# Designing a nanobody against ribosome hibernation promoting factor

Target, bacterial ribosome hibernation promoting factor: MQITITGHKIDITPALRKYTEEKVAKVKRYLNATISAHVVLKVEKLSHIAEVTIHANNVDLHGVEKTGNLYAAIDNVMDKIDRQAKKHKGKIQTKRKGAKSASDS

Starting nanobody, numbered sequentially along its chain: EVQLVESGGGLVQPGGSLRLSCAASDYISSFFMTGWYRQAPGKGREFVAAIFSSGSIVYADSVKGRFTISRDNSKNTVYLQMNSLRAEDTAVYYCAAERDPSVSGLYWGQGTQVTVSS

Computed backbone of the complex, before any changes:
């Protein structure tokens, strides 16, 4: 998976990059083929914003979180992304198993 | 003005251990990030480990499981415990601090030499 991290008025240090990459990479456990992730980290006045977009074969995941703490914003947005990924994985598994569910009409 | 002073470097055999210290002139808890970088001869400065104001910790893959970062706010000091040292760990180790991620730049110490003989 390719991960791109963009900072707006935030210096993306190697430490911050490593933290963010580790959080984003964990989404793979719910998706079979992740292609890319784009992370935007920004500061607006007193607010820290984390926006994450993940492109996989059959799904795009997106979240935005705004807090007073950049690490909280990253954690919160990744919780949103994880919930979307889990929900999508459940739909794929149900679709494969339930392909014959209509036969009981 | 922020001053960072490293200590604890030295010469050690492969498989050995060293503990680096970084004393700060300002409260460690006031920094967004405090951590360690290193620079081997002829190479660029490389991230090693960081501890964030939240208490979260990250490591470079090359040191994970061998190095441990910690801090003592009462002594205003950040530590790097280096175990199972290898020749490739030979470098000048720099303490680094970031006060605010919205402000460009890091504060740097003067560095301490770590040499692992092979």
């Amino acid at each position: 998976m390719q991960i791109t991290i963009t900072g707006h008025k935030i210096d993306i240090t190697p430490a911050l990059r490593k933290y963010t990459e580790e959080k984003v990479a964990k989404v793979k456990r719910y998706l079979n083929a992740t292609i890319s992730a784009h992370v935007v980290l920004k500061v607006e006045k007193l607010s820290h914003i984390a926006e994450v977009t993940i492109h996989a074969n059959n799904v795009d995941l997106h979240g935005v979180e705004k807090t007073g703490n950049l690490y909280a914003a990253i954690d919160n947005v990744m919780d949103k992304i994880d919930r979307q990924a889990k929900k999508h994985k459940g739909k794929i598994q149900t679709k494969r198993k339930g392909a014959k569910s209509a036969s009981d009409s | 003005e922020v001053q960072l002073v490293e200590s604890g470097g030295g010469l050690v055999q492969p498989g050995g251990s060293l503990r680096l210290s970084c004393a700060a002139s300002d409260y460690i808890s006031s920094f967004f990030m405090t951590g360690w970088y290193r620079q081997a001869p002829g190479k660029g400065r490389e991230f090693v480990a960081a501890i964030f104001s939240s208490g979260s910790i990250v490591y470079a893959d090359s040191v994970k499981g061998r190095f441990t970062i910690s801090r003592d706010n009462s002594k205003n000091t950040v530590y790097l415990q280096m175990n199972s040292l290898r020749a490739e760990d030979t470098a000048v180790y720099y303490c680094a601090a970031e006060r605010d991620p919205s402000v460009s730049g890091l504060y740097w110490g003067q560095g301490t030499q770590v040499t692992v003989s092979s």

All structures and binding effects here are computed predictions and may be mistaken.

## V58I and L106F

The nanobody's V58, in CDR2, lay against target K18 and Y19, while L106, in CDR3, grazed target T13. Swapping both was predicted to impair binding. The mutant could not be placed reliably on the target, so no contacts explained the loss.

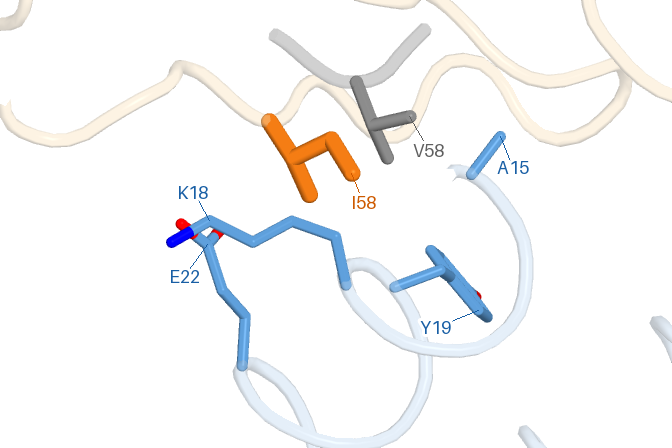
V58I near target A15, K18, Y19 and E22, with the old side chain gray, the new one orange and target residues blue. These views use one predicted model apiece and draw its polar contacts as dashes; a bond that most other predictions lack is treated as absent in the text.

## F32L

In CDR1, F32 rested on target Y71. The leucine mutant was predicted to bind better and became the current lead. L32 kept Y71 and added target N69, while nanobody D100 gained a hydrogen bond to target H48. The smaller side chain may have let the loops settle more closely.

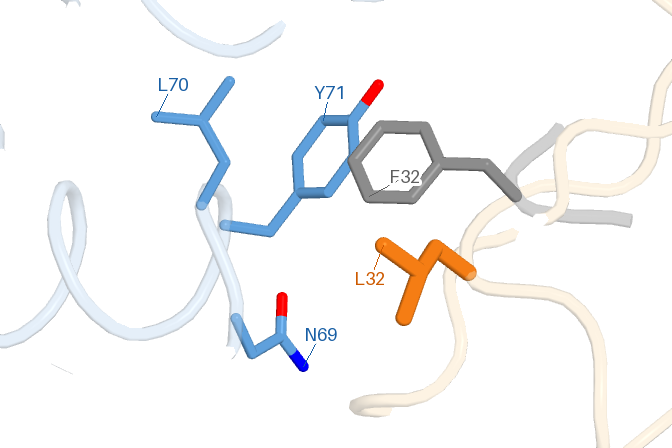
F32L beside target N69, L70 and Y71.

## L32E, F52M and I57V

L32 touched target N69 and Y71. In CDR2, F52 covered target A15, Y19 and Y71, and I57 brushed target E22. Together, the swaps were predicted to leave binding about the same and were not kept. E32 retained both neighbors and hydrogen-bonded to the backbone of target L70, M52 lost A15, and V57 made no lasting contact. Gains and losses may have cancelled.

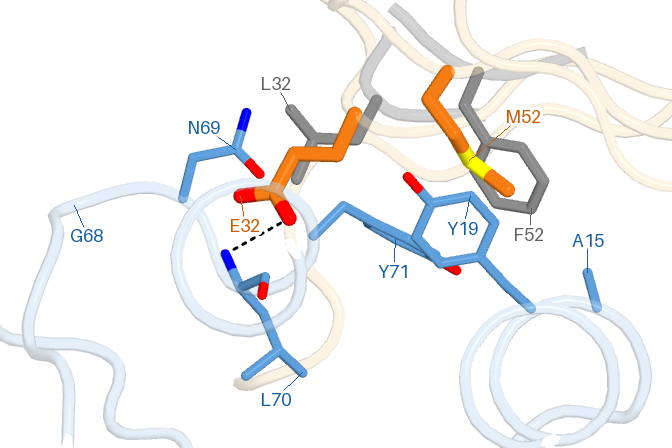
L32E and F52M with target A15, Y19, G68, N69, L70 and Y71.

## D100F

D100, in CDR3, hydrogen-bonded to target H48. Phenylalanine here was expected to reduce affinity greatly. The ring scarcely reached H48, and contacts from nanobody V58 to target E22 and from nanobody S102 to target V43 disappeared. In this setting, a polar bond seemed to have been surrendered with little packing in return.

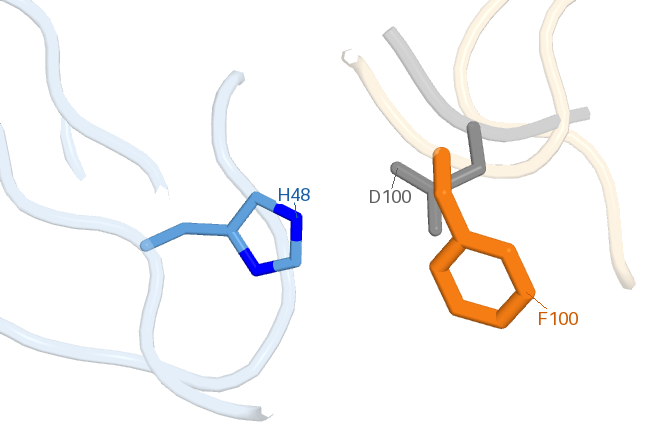
D100F next to target H48.

## S54T, D100F and S104L

S54, in CDR2, skimmed target Y19 and D75. In CDR3, D100 bonded to target H48 and S104 grazed target D11. This mutant was predicted to bind far better and became the current lead.

T54 hydrogen-bonded to Y19 and leaned on target Y71, F100 lay against target L46 and H48, and L104 had no persistent partner. Hydrogen bonds also formed from nanobody Y37 to the backbone of target A15 and from nanobody S56 to target K23. Threonine keeps serine's hydroxyl and adds a methyl, plausibly suiting a site between tyrosines, but no swap could be credited alone. Since D100F by itself had been unfavorable, its companions evidently either offset it or changed its fit.

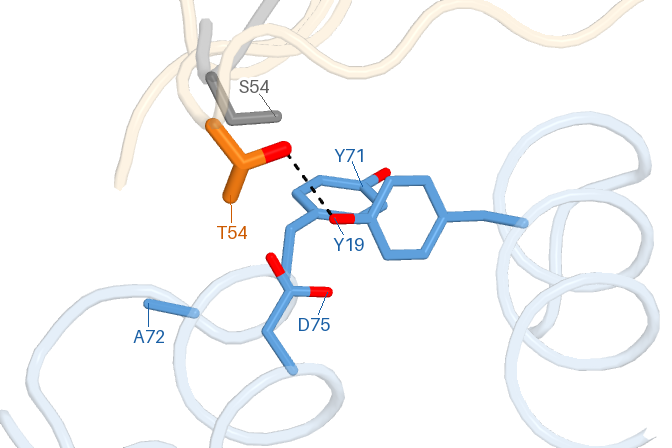
S54T among target Y19, Y71, A72 and D75.

## V103Y

V103, in CDR3, touched target V43. Tyrosine was predicted to make little difference to binding, and the current lead stood. Y103 left V43 and only brushed target K9 and D11, suggesting that the valine contact was dispensable.

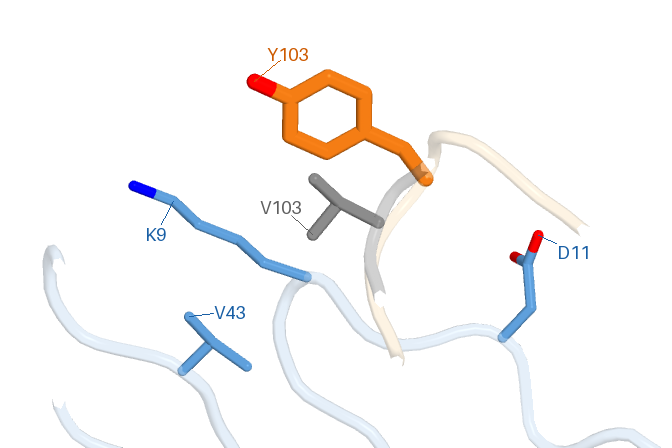
V103Y with target K9, D11 and V43.

## T54M and F100L

T54 bonded to target Y19 and touched target Y71, while F100 rested on target L46 and H48. The pair of swaps was predicted to impair binding severely. No dependable complex emerged. Methionine lacks the hydroxyl that had engaged Y19, a possible cause, though F100L could also have contributed.

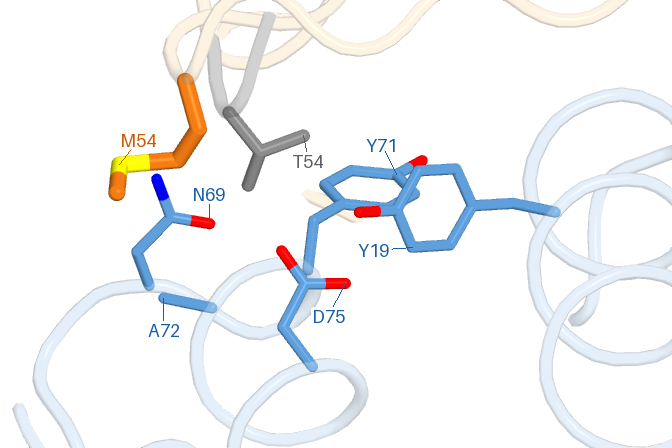
T54M near target Y19, N69, Y71, A72 and D75.

## S56G and L106G

S56, in CDR2, lay against target Y19 and hydrogen-bonded to target K23, and L106 just reached target T13. With glycine at both positions, affinity was expected to stay similar, so the current lead remained. G56 merely skimmed Y19, and G106 had no stable contact. Neither original side chain appeared essential.

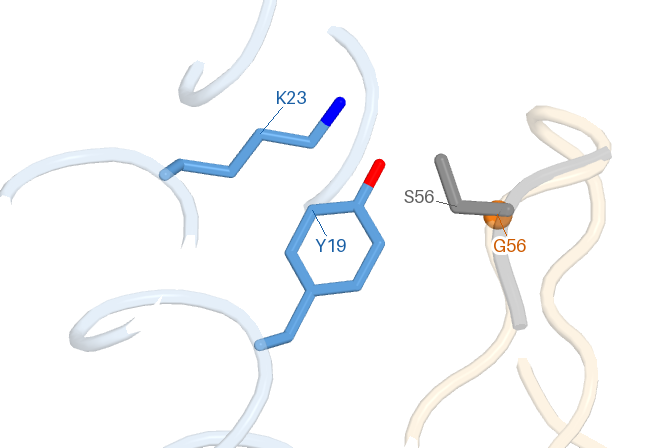
S56G beside target Y19 and K23.

## S53I and F100D

S53, in CDR2, hydrogen-bonded to target N69, and F100 touched target L46 and H48. This mutant was predicted to bind about as well as the current lead and was not adopted. Both new residues made only marginal contact, but nanobody P101 gained a backbone hydrogen bond with target D11, and nanobody S102 regained target V43. CDR3 seemed able to compensate, implying that the earlier large gain did not require F100.

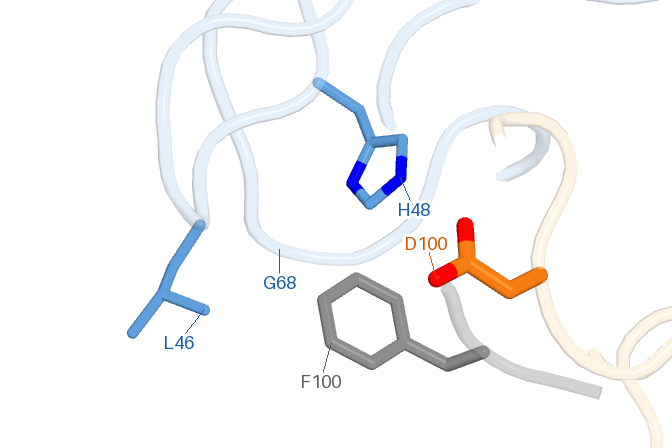
F100D with target L46, H48 and G68.

## S53Q and S56Q

S53 bonded to target N69, while S56 touched target Y19 and bonded to target K23. Lengthening both to glutamine was expected to reduce affinity. Both hydrogen bonds survived, yet nanobody V58 lost Y19, and nanobody F100 lost target L46 and H48. The longer side chains may have preserved their own bonds while displacing other contacts.

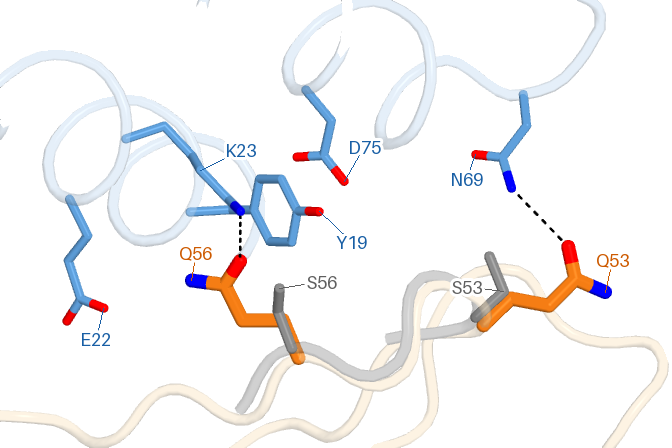
S56Q and S53Q near target Y19, E22, K23, N69 and D75.

## V103F

V103 sat against target V43. Phenylalanine was predicted to leave binding essentially unchanged and was not kept. F103 touched the same residue, so the extra hydrophobic bulk apparently offered no advantage.

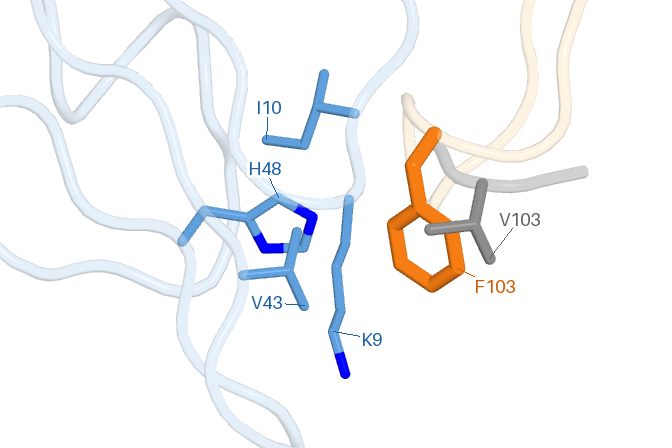
V103F among target K9, I10, V43 and H48.

## L32F, T54S and I57T

L32 and T54 both touched target Y71, T54 also bonded to target Y19, and I57 grazed target E22. The triple mutant was predicted to bind far worse. Its position on the target was too uncertain to interpret. Two swaps undid changes from earlier gains, consistent with a preference for L32 and T54, although I57T could not be excluded as a cause.

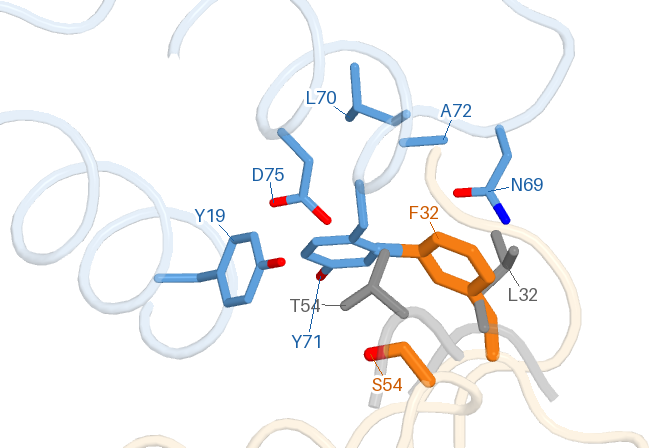
L32F and T54S with target Y19, N69, L70, Y71, A72 and D75.

## S102D

S102, in CDR3, touched target I10 and hydrogen-bonded to target H48. Aspartate was expected to have little effect on affinity and was not retained. D102 gave up both contacts and only brushed target D11, suggesting that serine's interactions counted for little.

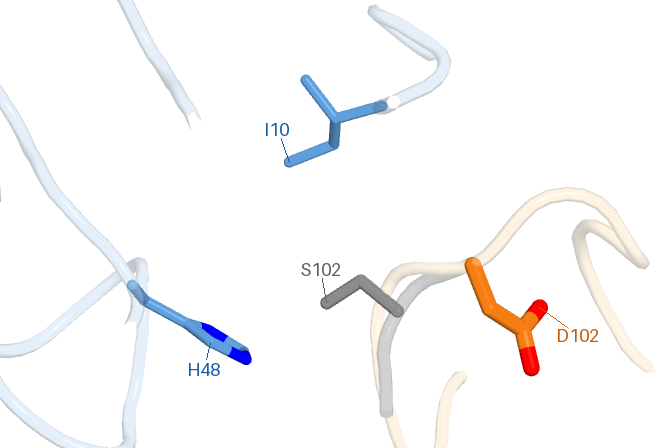
S102D near target I10 and H48.

## T34V and S102G

T34, in CDR1, had no regular target partner, while S102 engaged target I10 and H48. These swaps were predicted to improve binding, and the mutant became the current lead.

V34 stayed off the target, and G102 only skimmed target D11 and T13. Nanobody P101 gained target V43 and nanobody V103 gained D11, while nanobody F100 left target L46 and H48. Glycine's flexibility may have let CDR3 reseat, or valine may have steadied the nanobody's fold. Their effects were not separated.

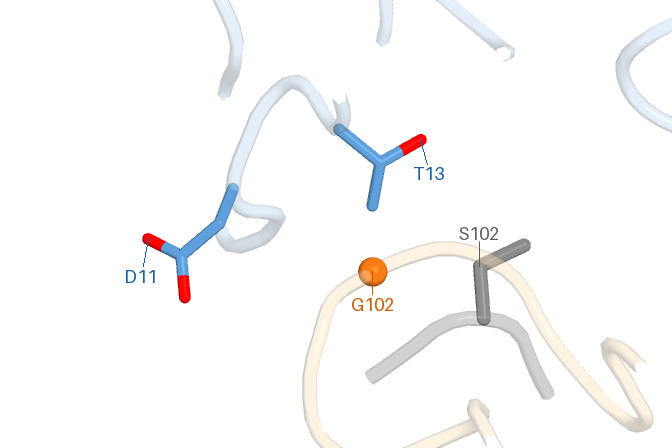
S102G near target D11 and T13, with the old binder laid onto the new pose.

## V58D

V58 nestled against target K18, Y19 and E22. Aspartate was predicted to impair binding greatly. The mutant yielded no trustworthy arrangement, but chemistry suggested a reason: a carboxylate would replace nonpolar packing and sit near the negative E22. The earlier isoleucine mutant, though doubly swapped, hinted that size mattered too.

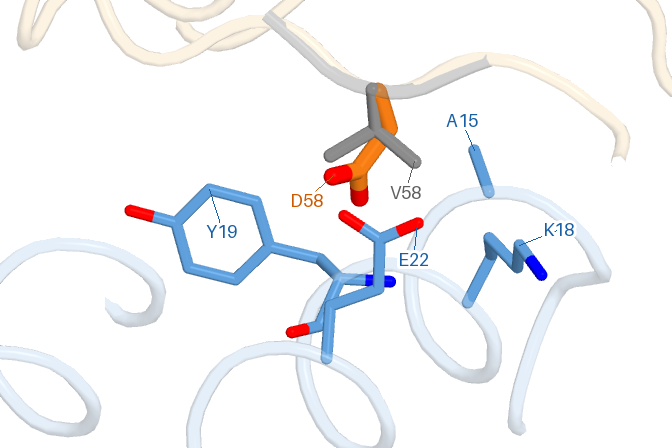
V58D near target A15, K18, Y19 and E22, with the variant laid onto the earlier design's pose.

## S56Y

S56 touched target Y19 and bonded to target K23. The tyrosine mutant was predicted to bind about equally well, leaving the current lead in place. Y56 lay against both residues and hydrogen-bonded to target E22, but nanobody F47 lost target K18 and nanobody T54 lost target A72. Those losses may have offset the new interactions.

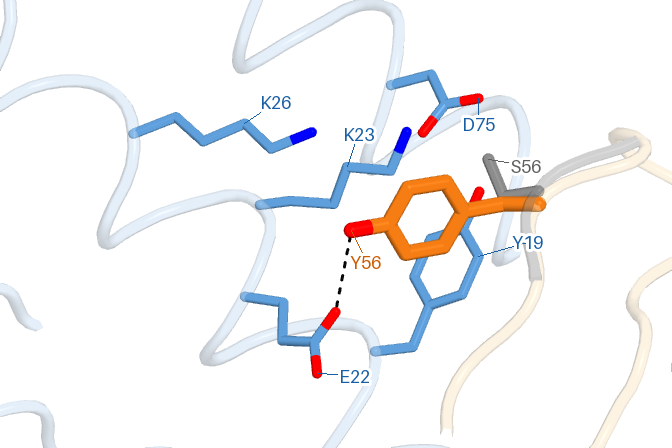
S56Y with target Y19, E22, K23, K26 and D75.

## L106M

L106 now rested on target T13. Methionine was expected to leave affinity much as it was and was not carried forward. M106 made no lasting contact, again suggesting a peripheral position.

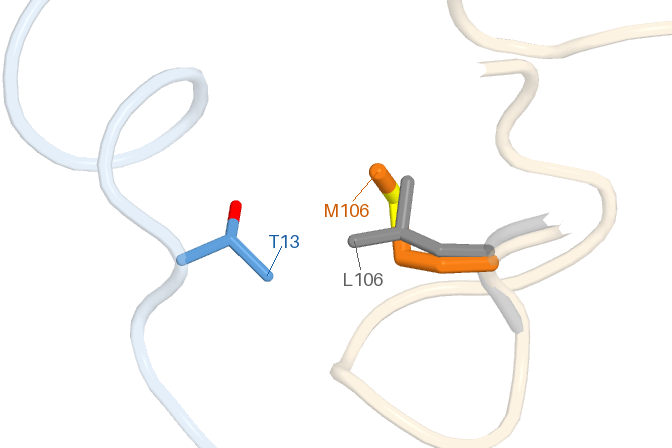
L106M beside target T13.

## T54L

T54 bonded to target Y19 and fitted against target Y71 and A72. With leucine, the nanobody was predicted to bind worse. L54 retained only A72, and nanobody S56 lost its bond to target K23. This isolated swap supported the inference that the site suited a compact, hydroxyl-bearing side chain better than a larger hydrophobic one.

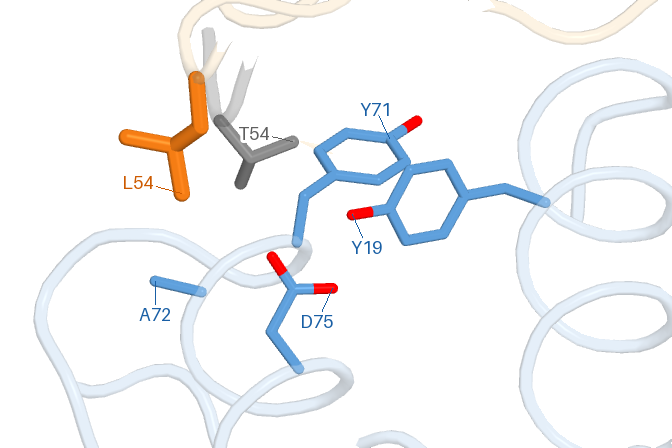
T54L among target Y19, Y71, A72 and D75.

## Y59I

Y59, in CDR2, lay at the fringe of target K18 and E22. Isoleucine was predicted to leave binding largely unaffected and was not adopted. I59 was similarly remote, which probably explained the tolerance.

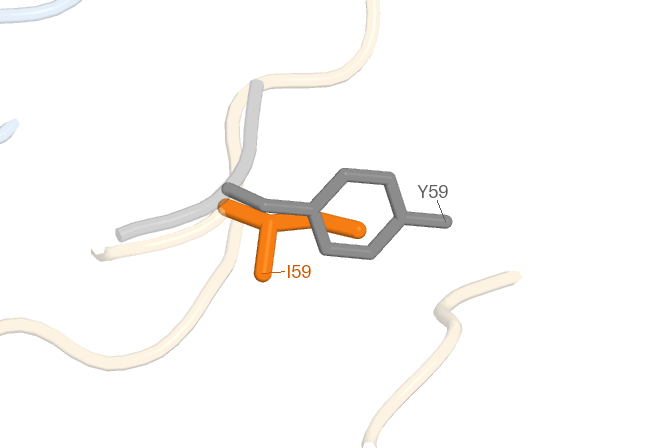
Y59I, with no target residue close enough to be drawn.

## The final design and what the target favors

The best design carried F32L, T34V, S54T, D100F, S102G and S104L. It was predicted to bind far better than the start, with a confidently modelled interface.

Final sequence: EVQLVESGGGLVQPGGSLRLSCAASDYISSFLMVGWYRQAPGKGREFVAAIFSTGSIVYADSVKGRFTISRDNSKNTVYLQMNSLRAEDTAVYYCAAERFPGVLGLYWGQGTQVTVSS

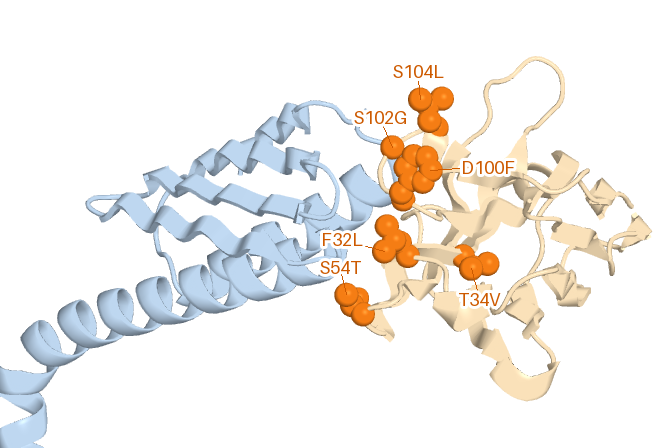
The final complex, with the target pale blue, the binder pale orange and side chains that differ from the start as orange spheres.

The predictions favored close packing around the target's helical Y19 and Y71. Nanobody F52 spanned both, L32 suited target N69 and Y71 better than phenylalanine, and E98 hydrogen-bonded to Y71. At nanobody position 54, threonine offered a hydroxyl for Y19 and compact packing against target Y71 and A72. Position 58 favored a small nonpolar valine against target K18, Y19 and E22.

The modelled interface also used the nanobody's framework, which was never varied. Y37 and F47 covered target P14 and A15, while D61 and K64 formed salt bridges with target K18 and E22, respectively. In CDR3, P101 nestled among target I10, V43, H48 and L70, with a flexible glycine following it. Nanobody positions 56, 59, 103 and 106 accepted swaps without predicted gain.

The predictions argued against a negative charge at nanobody position 58, larger hydrophobic residues at 54, glutamines at 53 and 56 together, and phenylalanine at 100 without the swaps that accompanied it.